Engineer: The binder covers several strands and adjoining loops on the PH domain of bovine Ras GTPase-activating protein 1.

The target sequence is: NIVKKGYLLKKGKGKRWKNLYFILEGSDAQLIYFESEKRATKPKGLIDLSVCSVYVVHDSLFGRPNCFQIVVQHFSEEHYIFYFAGETPEQAEDWMKGLQAFCN

The starting minibinder, 92 residues long, is: SEEELKEELLELARRLFRLEKRFDEEDPAELLEEAKEEVKEVRREFKKVIERFPESSPLRKEYERKFKRAFRFHDQHIQYLEAALEAEEAED

Backbone model:
Amino acid sequence: NIVKKGYLLKKGKGKRWKNLYFILEGSDAQLIYFESEKRATKPKGLIDLSVCSVYVVHDSLFGRPNCFQIVVQHFSEEHYIFYFAGETPEQAEDWMKGLQAFCN
Amino acid sequence: SEEELKEELLELARRLFRLEKRFDEEDPAELLEEAKEEVKEVRREFKKVIERFPESSPLRKEYERKFKRAFRFHDQHIQYLEAALEAEEAED
């Protein structure tokens, strides 16, 4: 059950932002991401949204507007932060709203 | 002690956490077979540790639930990758 799909910038290793393809799968509350839409058969990763929180990120953190983060509260008592950016405020807000619906 | 058993479970959980980070940083197709073995080992060690808890322990029940969900998550990810690789081979 695909709730939302499309491109979004994701912060990669180091300082770089990657334009990746995301599918929000509602049945399992998962965000699945791929290198591109054409490669949407080889998932690069999965995020279990049921143990996540989504927050706006201030522009000054990366010198970039339209940023938000997903904080994964892993049961190992470690946490992991994913950073995202929309190309427009509307895209970022739309993704945040969609993701927040599946977060706990 | 149950506290010592909890620490053993947390270390197993950290192994799964580190695997999740590696998938984000490395080529998933190249990592796949190592990940399958790692999940298999963590599952085996989990069974050994959890059996040492009293059956009525709330902590045992808590971690049984958490690991069940974590194993389902990793199994799904691996399943997606295997299906994708099989599809690529069939196209050749």

How do they meet?

Analyst: All structures and binding outcomes here are computed predictions, not measurements. Binder helix 1 follows the target from H74 to Y80, helix 3 crosses target L46 to D48, and both touch target F75. Each step builds on the baseline, the best design so far.

Engineer: Does K66->V with R69->K, both in helix 3, give better affinity than the start?

Analyst: No, poorer predicted affinity. Valine still touches target F75, while lysine keeps the hydrogen bond to target S50 but loses the salt bridge to D48. Helix 1 also loses contacts with target E77 and H74. This pair cannot show which substitution is responsible.

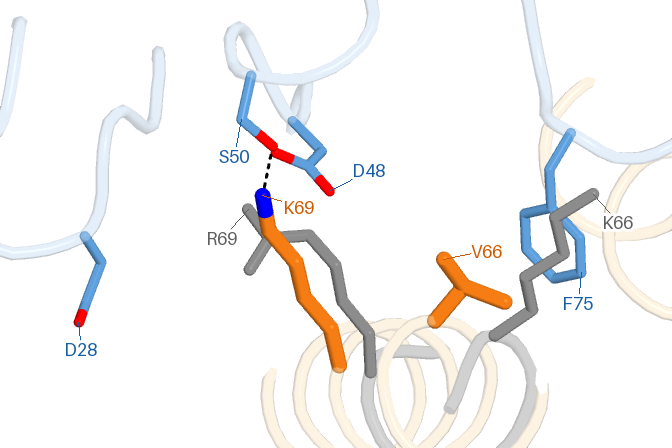
K66->V and R69->K are shown with old side chains gray, new ones orange, and target D28, D48, S50 and F75 blue. Throughout, dashed lines are the polar contacts of just the one model drawn; a bond that most other predictions lack is treated as absent in the text.

Engineer: Does D24->N, in helix 1, bind more tightly or more loosely?

Analyst: Neither; it is predicted to bind about as well, so the baseline stays. The neutral amide keeps the hydrogen bond to target Y33, loses the K10 salt bridge and Y80 hydrogen bond, and meets F82. The charge seems dispensable.

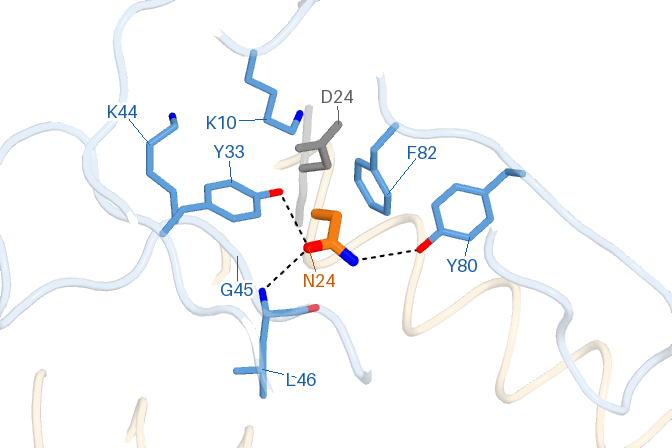
D24->N is shown with target K10, Y33, Y80 and F82.

Engineer: How does Q76->N, in helix 3, fare?

Analyst: About equally in the model, and it is not kept. The shorter amide hardly reaches target D28 and Q30, suggesting that glutamine's hydrogen bonds to them contribute little.

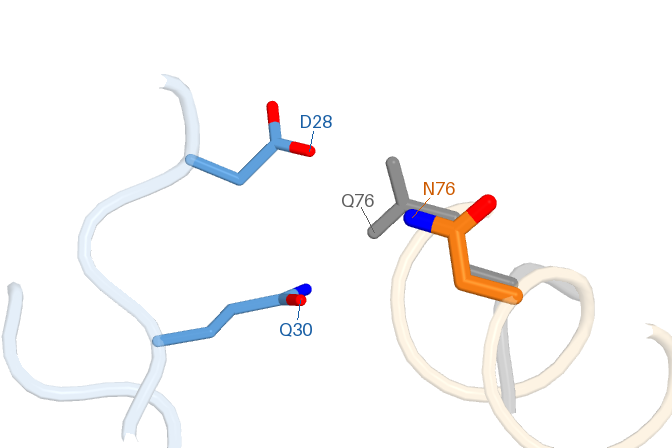
Q76->N is shown with target D28 and Q30.

Engineer: Is R69->K alone a gain or a loss?

Analyst: A predicted wash, so arginine stays. Lysine, also positive, preserves both the salt bridge to target D48 and the hydrogen bond to S50. That points to K66->V, or the combination, behind the earlier loss.

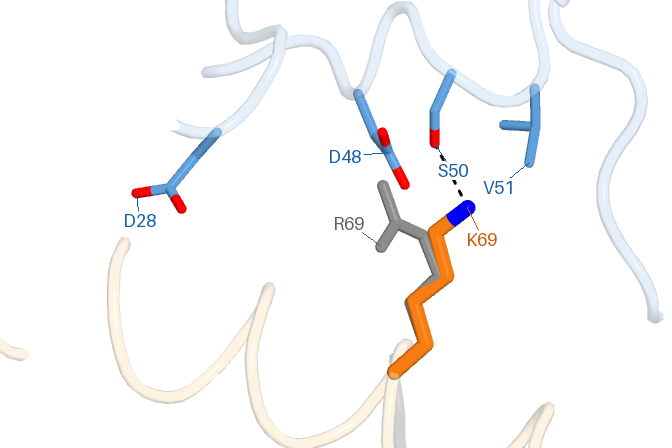
R69->K is shown with target D28, D48, S50 and V51.

Engineer: Would L10->R with E20->N, in helix 1, change binding?

Analyst: Yes, it is predicted to weaken. Leucine lies against target S76 and E77; arginine leaves S76 and forms a salt bridge with E77, while binder K6 loses its own. Asparagine only grazes target H74, where glutamate makes a hydrogen bond. Either change could matter.

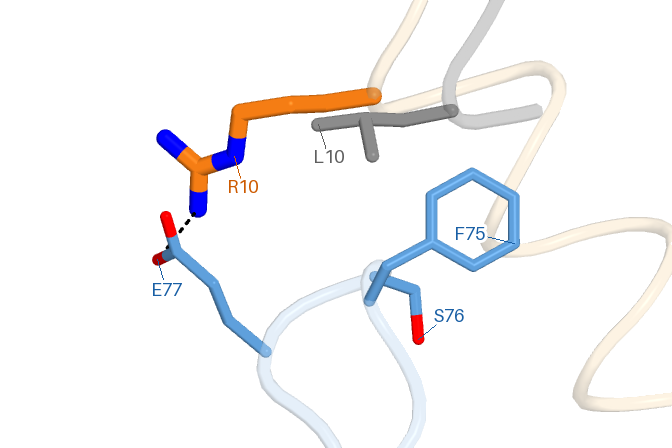
L10->R is shown with target F75, S76 and E77.

Engineer: Does E20->A give better affinity?

Analyst: No, poorer computed affinity. Alanine cannot hydrogen-bond to target H74 and finds no lasting partner, and contacts with target E77 disappear too. Position 20 seems to need a polar side chain with enough reach.

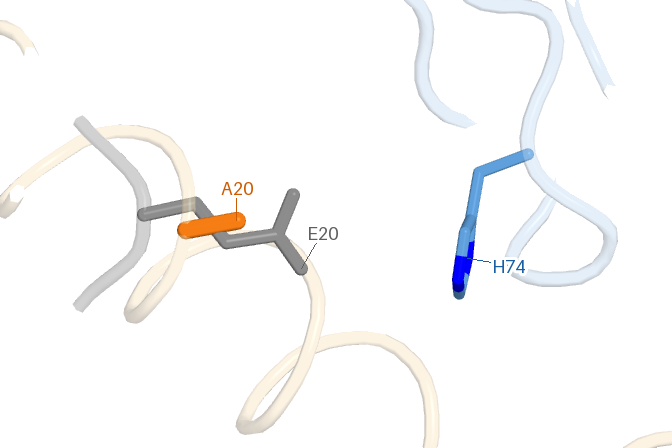
E20->A is shown with target H74.

Engineer: Does D24->N with F67->D bind more tightly or more loosely?

Analyst: More loosely, by prediction, with no reliable placement from which to read contacts. Since D24->N alone changes little, suspicion falls on F67->D in helix 3, which replaces the ring against target F75 with a charge that is costly to bury.

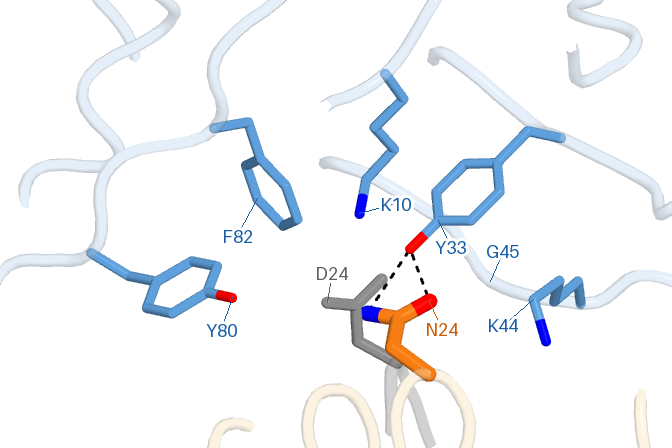
D24->N is shown with target K10, Y33, Y80 and F82.

Engineer: How does A13->L with K66->N fare?

Analyst: Far worse in the model, and the binder's position becomes uncertain. In the baseline both residues touch target F75, from different helices, and alanine also touches S76. Leucine may crowd that loop, or asparagine may lack lysine's long packing surface.

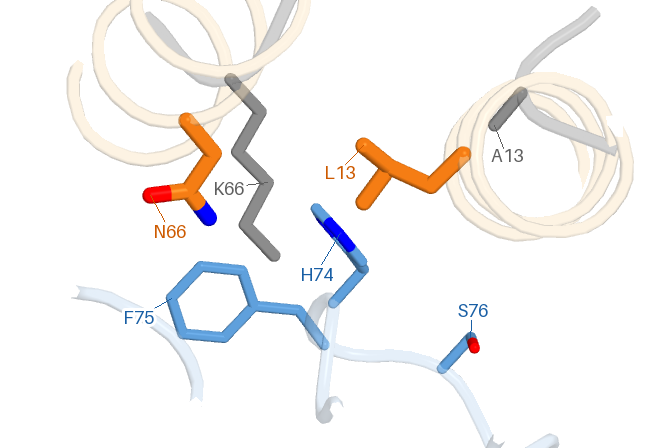
A13->L and K66->N are shown with target H74, F75 and S76.

Engineer: Is A13->L with H77->N a gain or a loss?

Analyst: A large predicted loss, again without a dependable structure. Binder H77, in helix 3, rests on target L46, which a smaller amide might cover poorly. Both large losses share A13->L, suggesting crowding, though neither step isolates it.

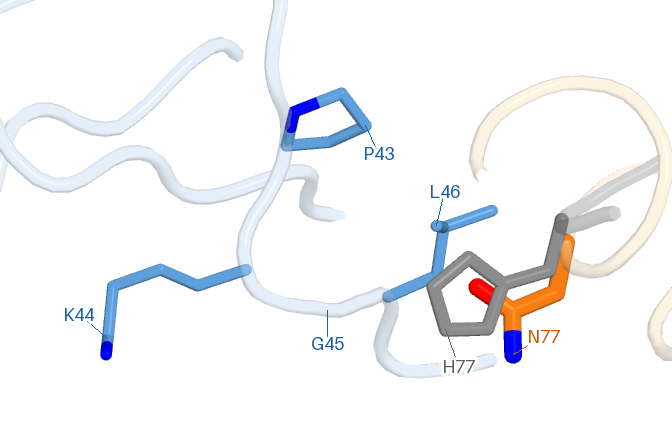
H77->N is shown with target P43, K44, G45 and L46.

Engineer: Would D24->Q make it bind any differently?

Analyst: Yes, far more strongly by prediction, and this becomes the baseline. Glutamine trades aspartate's polar links to target K10, Y33 and Y80 for packing against F82. Binder E20 now meets target Y80, binder E25 makes a backbone hydrogen bond with target K13, and binder E91 pairs with target K42, while contacts with target E77, K44 and P43 drop away. Asparagine is also neutral and reaches F82 without benefit, so glutamine's extra length may let the helix settle better.

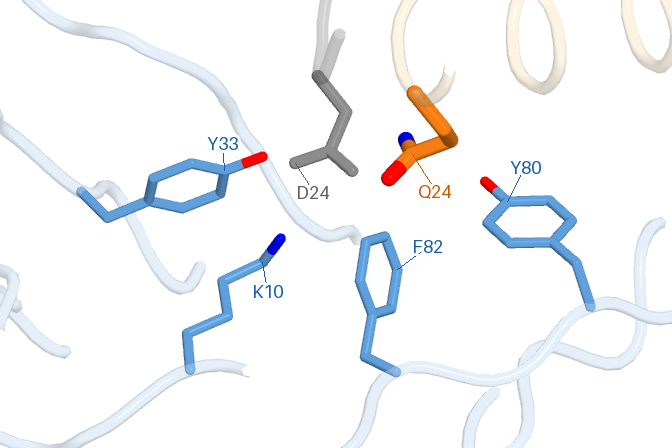
D24->Q is shown with target K10, Y33, Y80 and F82.

Engineer: Does F67->Y give better affinity than this new baseline?

Analyst: Yes, better predicted affinity, and it is carried forward. Tyrosine retains the aromatic contact with target F75. Binder L16 joins it there and binder Q24 reaches target Y80, although binder R72 loses its salt bridge to target D28. The hydroxyl shows no target partner, so the benefit may come from the surrounding packing.

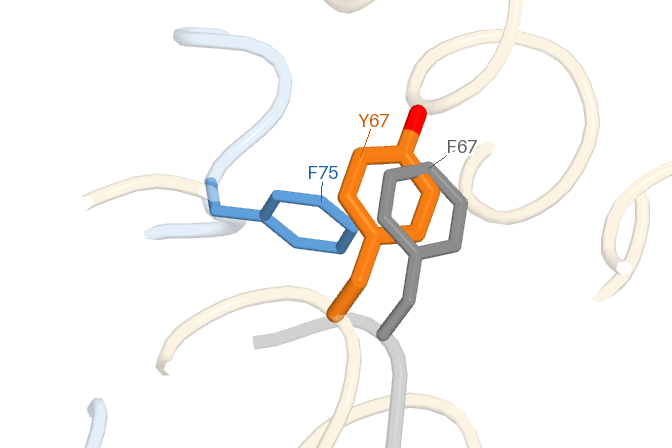
F67->Y is shown with target F75.

Engineer: On this baseline, does Q76->N bind more tightly or more loosely?

Analyst: Neither, in the model, so glutamine stays. The hydrogen bond moves from target Q30 to D28. Binder R72 regains its salt bridge while binder E91 loses its own, apparently an even exchange.

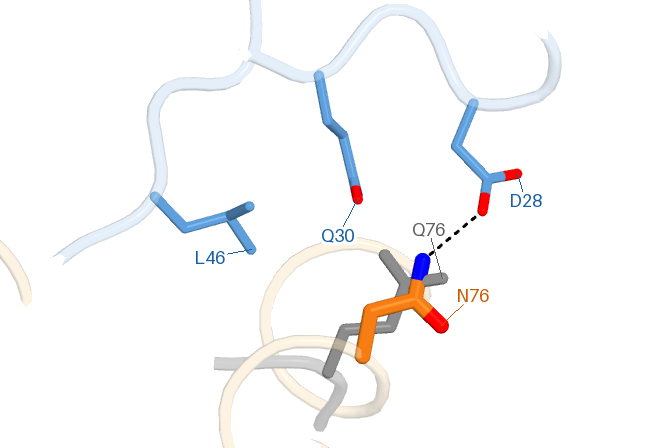
Q76->N is shown with target D28, Q30 and L46.

Engineer: How does Q24->H with H77->L fare?

Analyst: It is predicted to fare worse. Histidine at 24 leaves target Y80, keeps F82, touches G45 and hydrogen-bonds to Y33 and the L46 backbone. Leucine at 77 still covers target L46. However, binder L16 loses target F75 and binder E20 loses target Y80. Those losses may outweigh the additions, but neither substitution can be blamed alone.

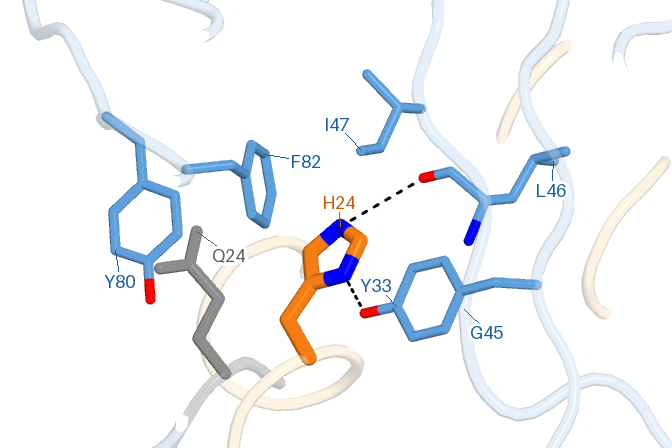
Q24->H is shown with target Y33, G45, L46, Y80 and F82.

Engineer: Is F73->Y with Q76->N, in helix 3, a gain or a loss?

Analyst: Neither, as computed, and the baseline holds. Tyrosine keeps the packing along target L46 to D48 and adds a hydrogen bond to the L46 backbone, while asparagine bonds to target D28 as well as Q30. Contacts with target K42 and P43 are lost, perhaps cancelling any benefit.

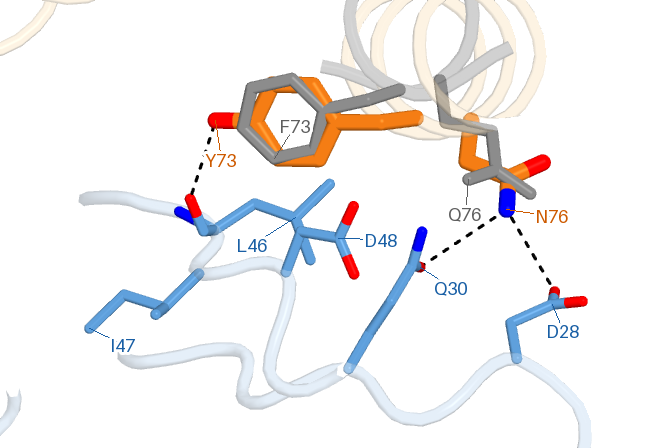
F73->Y and Q76->N are shown with target D28, Q30, L46, I47 and D48.

Engineer: Would F17->Y with A29->M change binding?

Analyst: Yes, it is predicted to strengthen, and both enter the baseline. In helix 1, tyrosine keeps the ring's contacts with target H74, E78, H79 and Y80 and adds a hydrogen bond to the H79 backbone. Methionine, in helix 2, only brushes target K42. The new bond is a plausible cause, but the two effects are not separated.

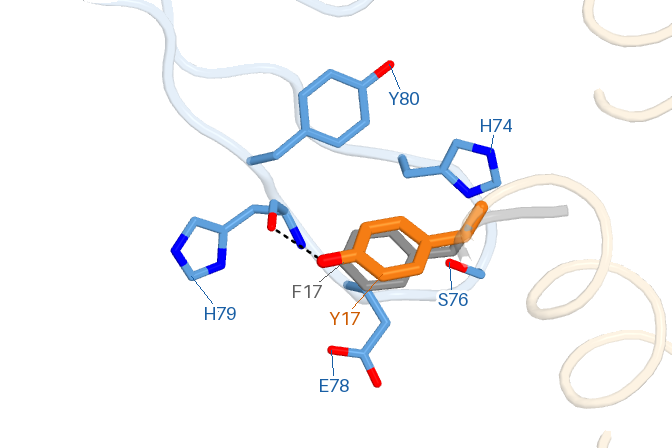
F17->Y is shown with target H74, E78, H79 and Y80.

Engineer: Does K66->V alone give better affinity?

Analyst: No, poorer predicted affinity, so lysine stays. Both side chains touch target F75, and binder R69 and R72 even gain salt bridges to target D48 and D28, so the contacts do not explain it. Valine's branched shape may suit the helix poorly.

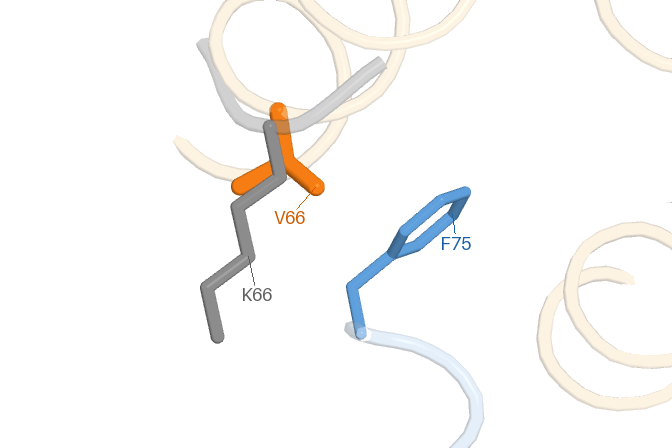
K66->V is shown with target F75.

Engineer: Which design is best overall?

Analyst: The one carrying D24->Q, F67->Y, F17->Y and A29->M. It is predicted to bind far better than the start, with a confidently modelled interface.

Its sequence is: SEEELKEELLELARRLYRLEKRFQEEDPMELLEEAKEEVKEVRREFKKVIERFPESSPLRKEYERKYKRAFRFHDQHIQYLEAALEAEEAED

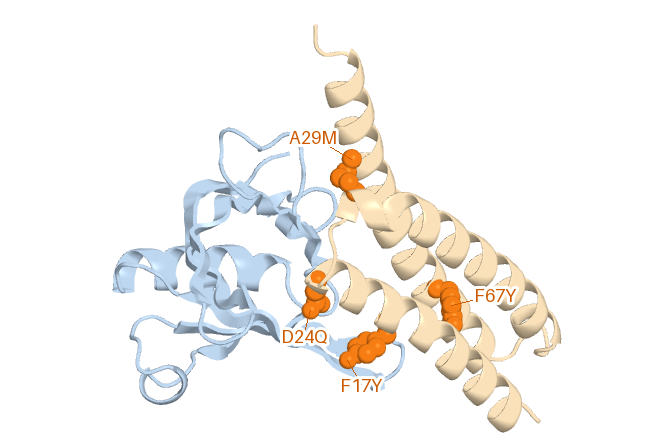
The final complex is shown with the target pale blue, the binder pale orange and the substituted side chains as orange spheres.

Engineer: What does this target want from a binder?

Analyst: The predictions favor surrounding target F75 with binder A13, L16, K66, Y67 and A70, combining small side chains, longer carbon chains and an aromatic ring. Along helix 1 they favor an aromatic at 17, possibly best as tyrosine, glutamate at 20 to reach target H74 and Y80, and glutamine at 24 against target Y80 and F82. In helix 3, the rings of binder F73, H77 and Y80 cover target L46, while 69 tolerates lysine and 76 either amide.

They disfavor valine at 66 and alanine at 20 and, on evidence from pairs only, bulk at 13 and a negative charge at 67. Extra hydrogen bonds or salt bridges do not reliably improve predicted binding, especially when packing is lost elsewhere.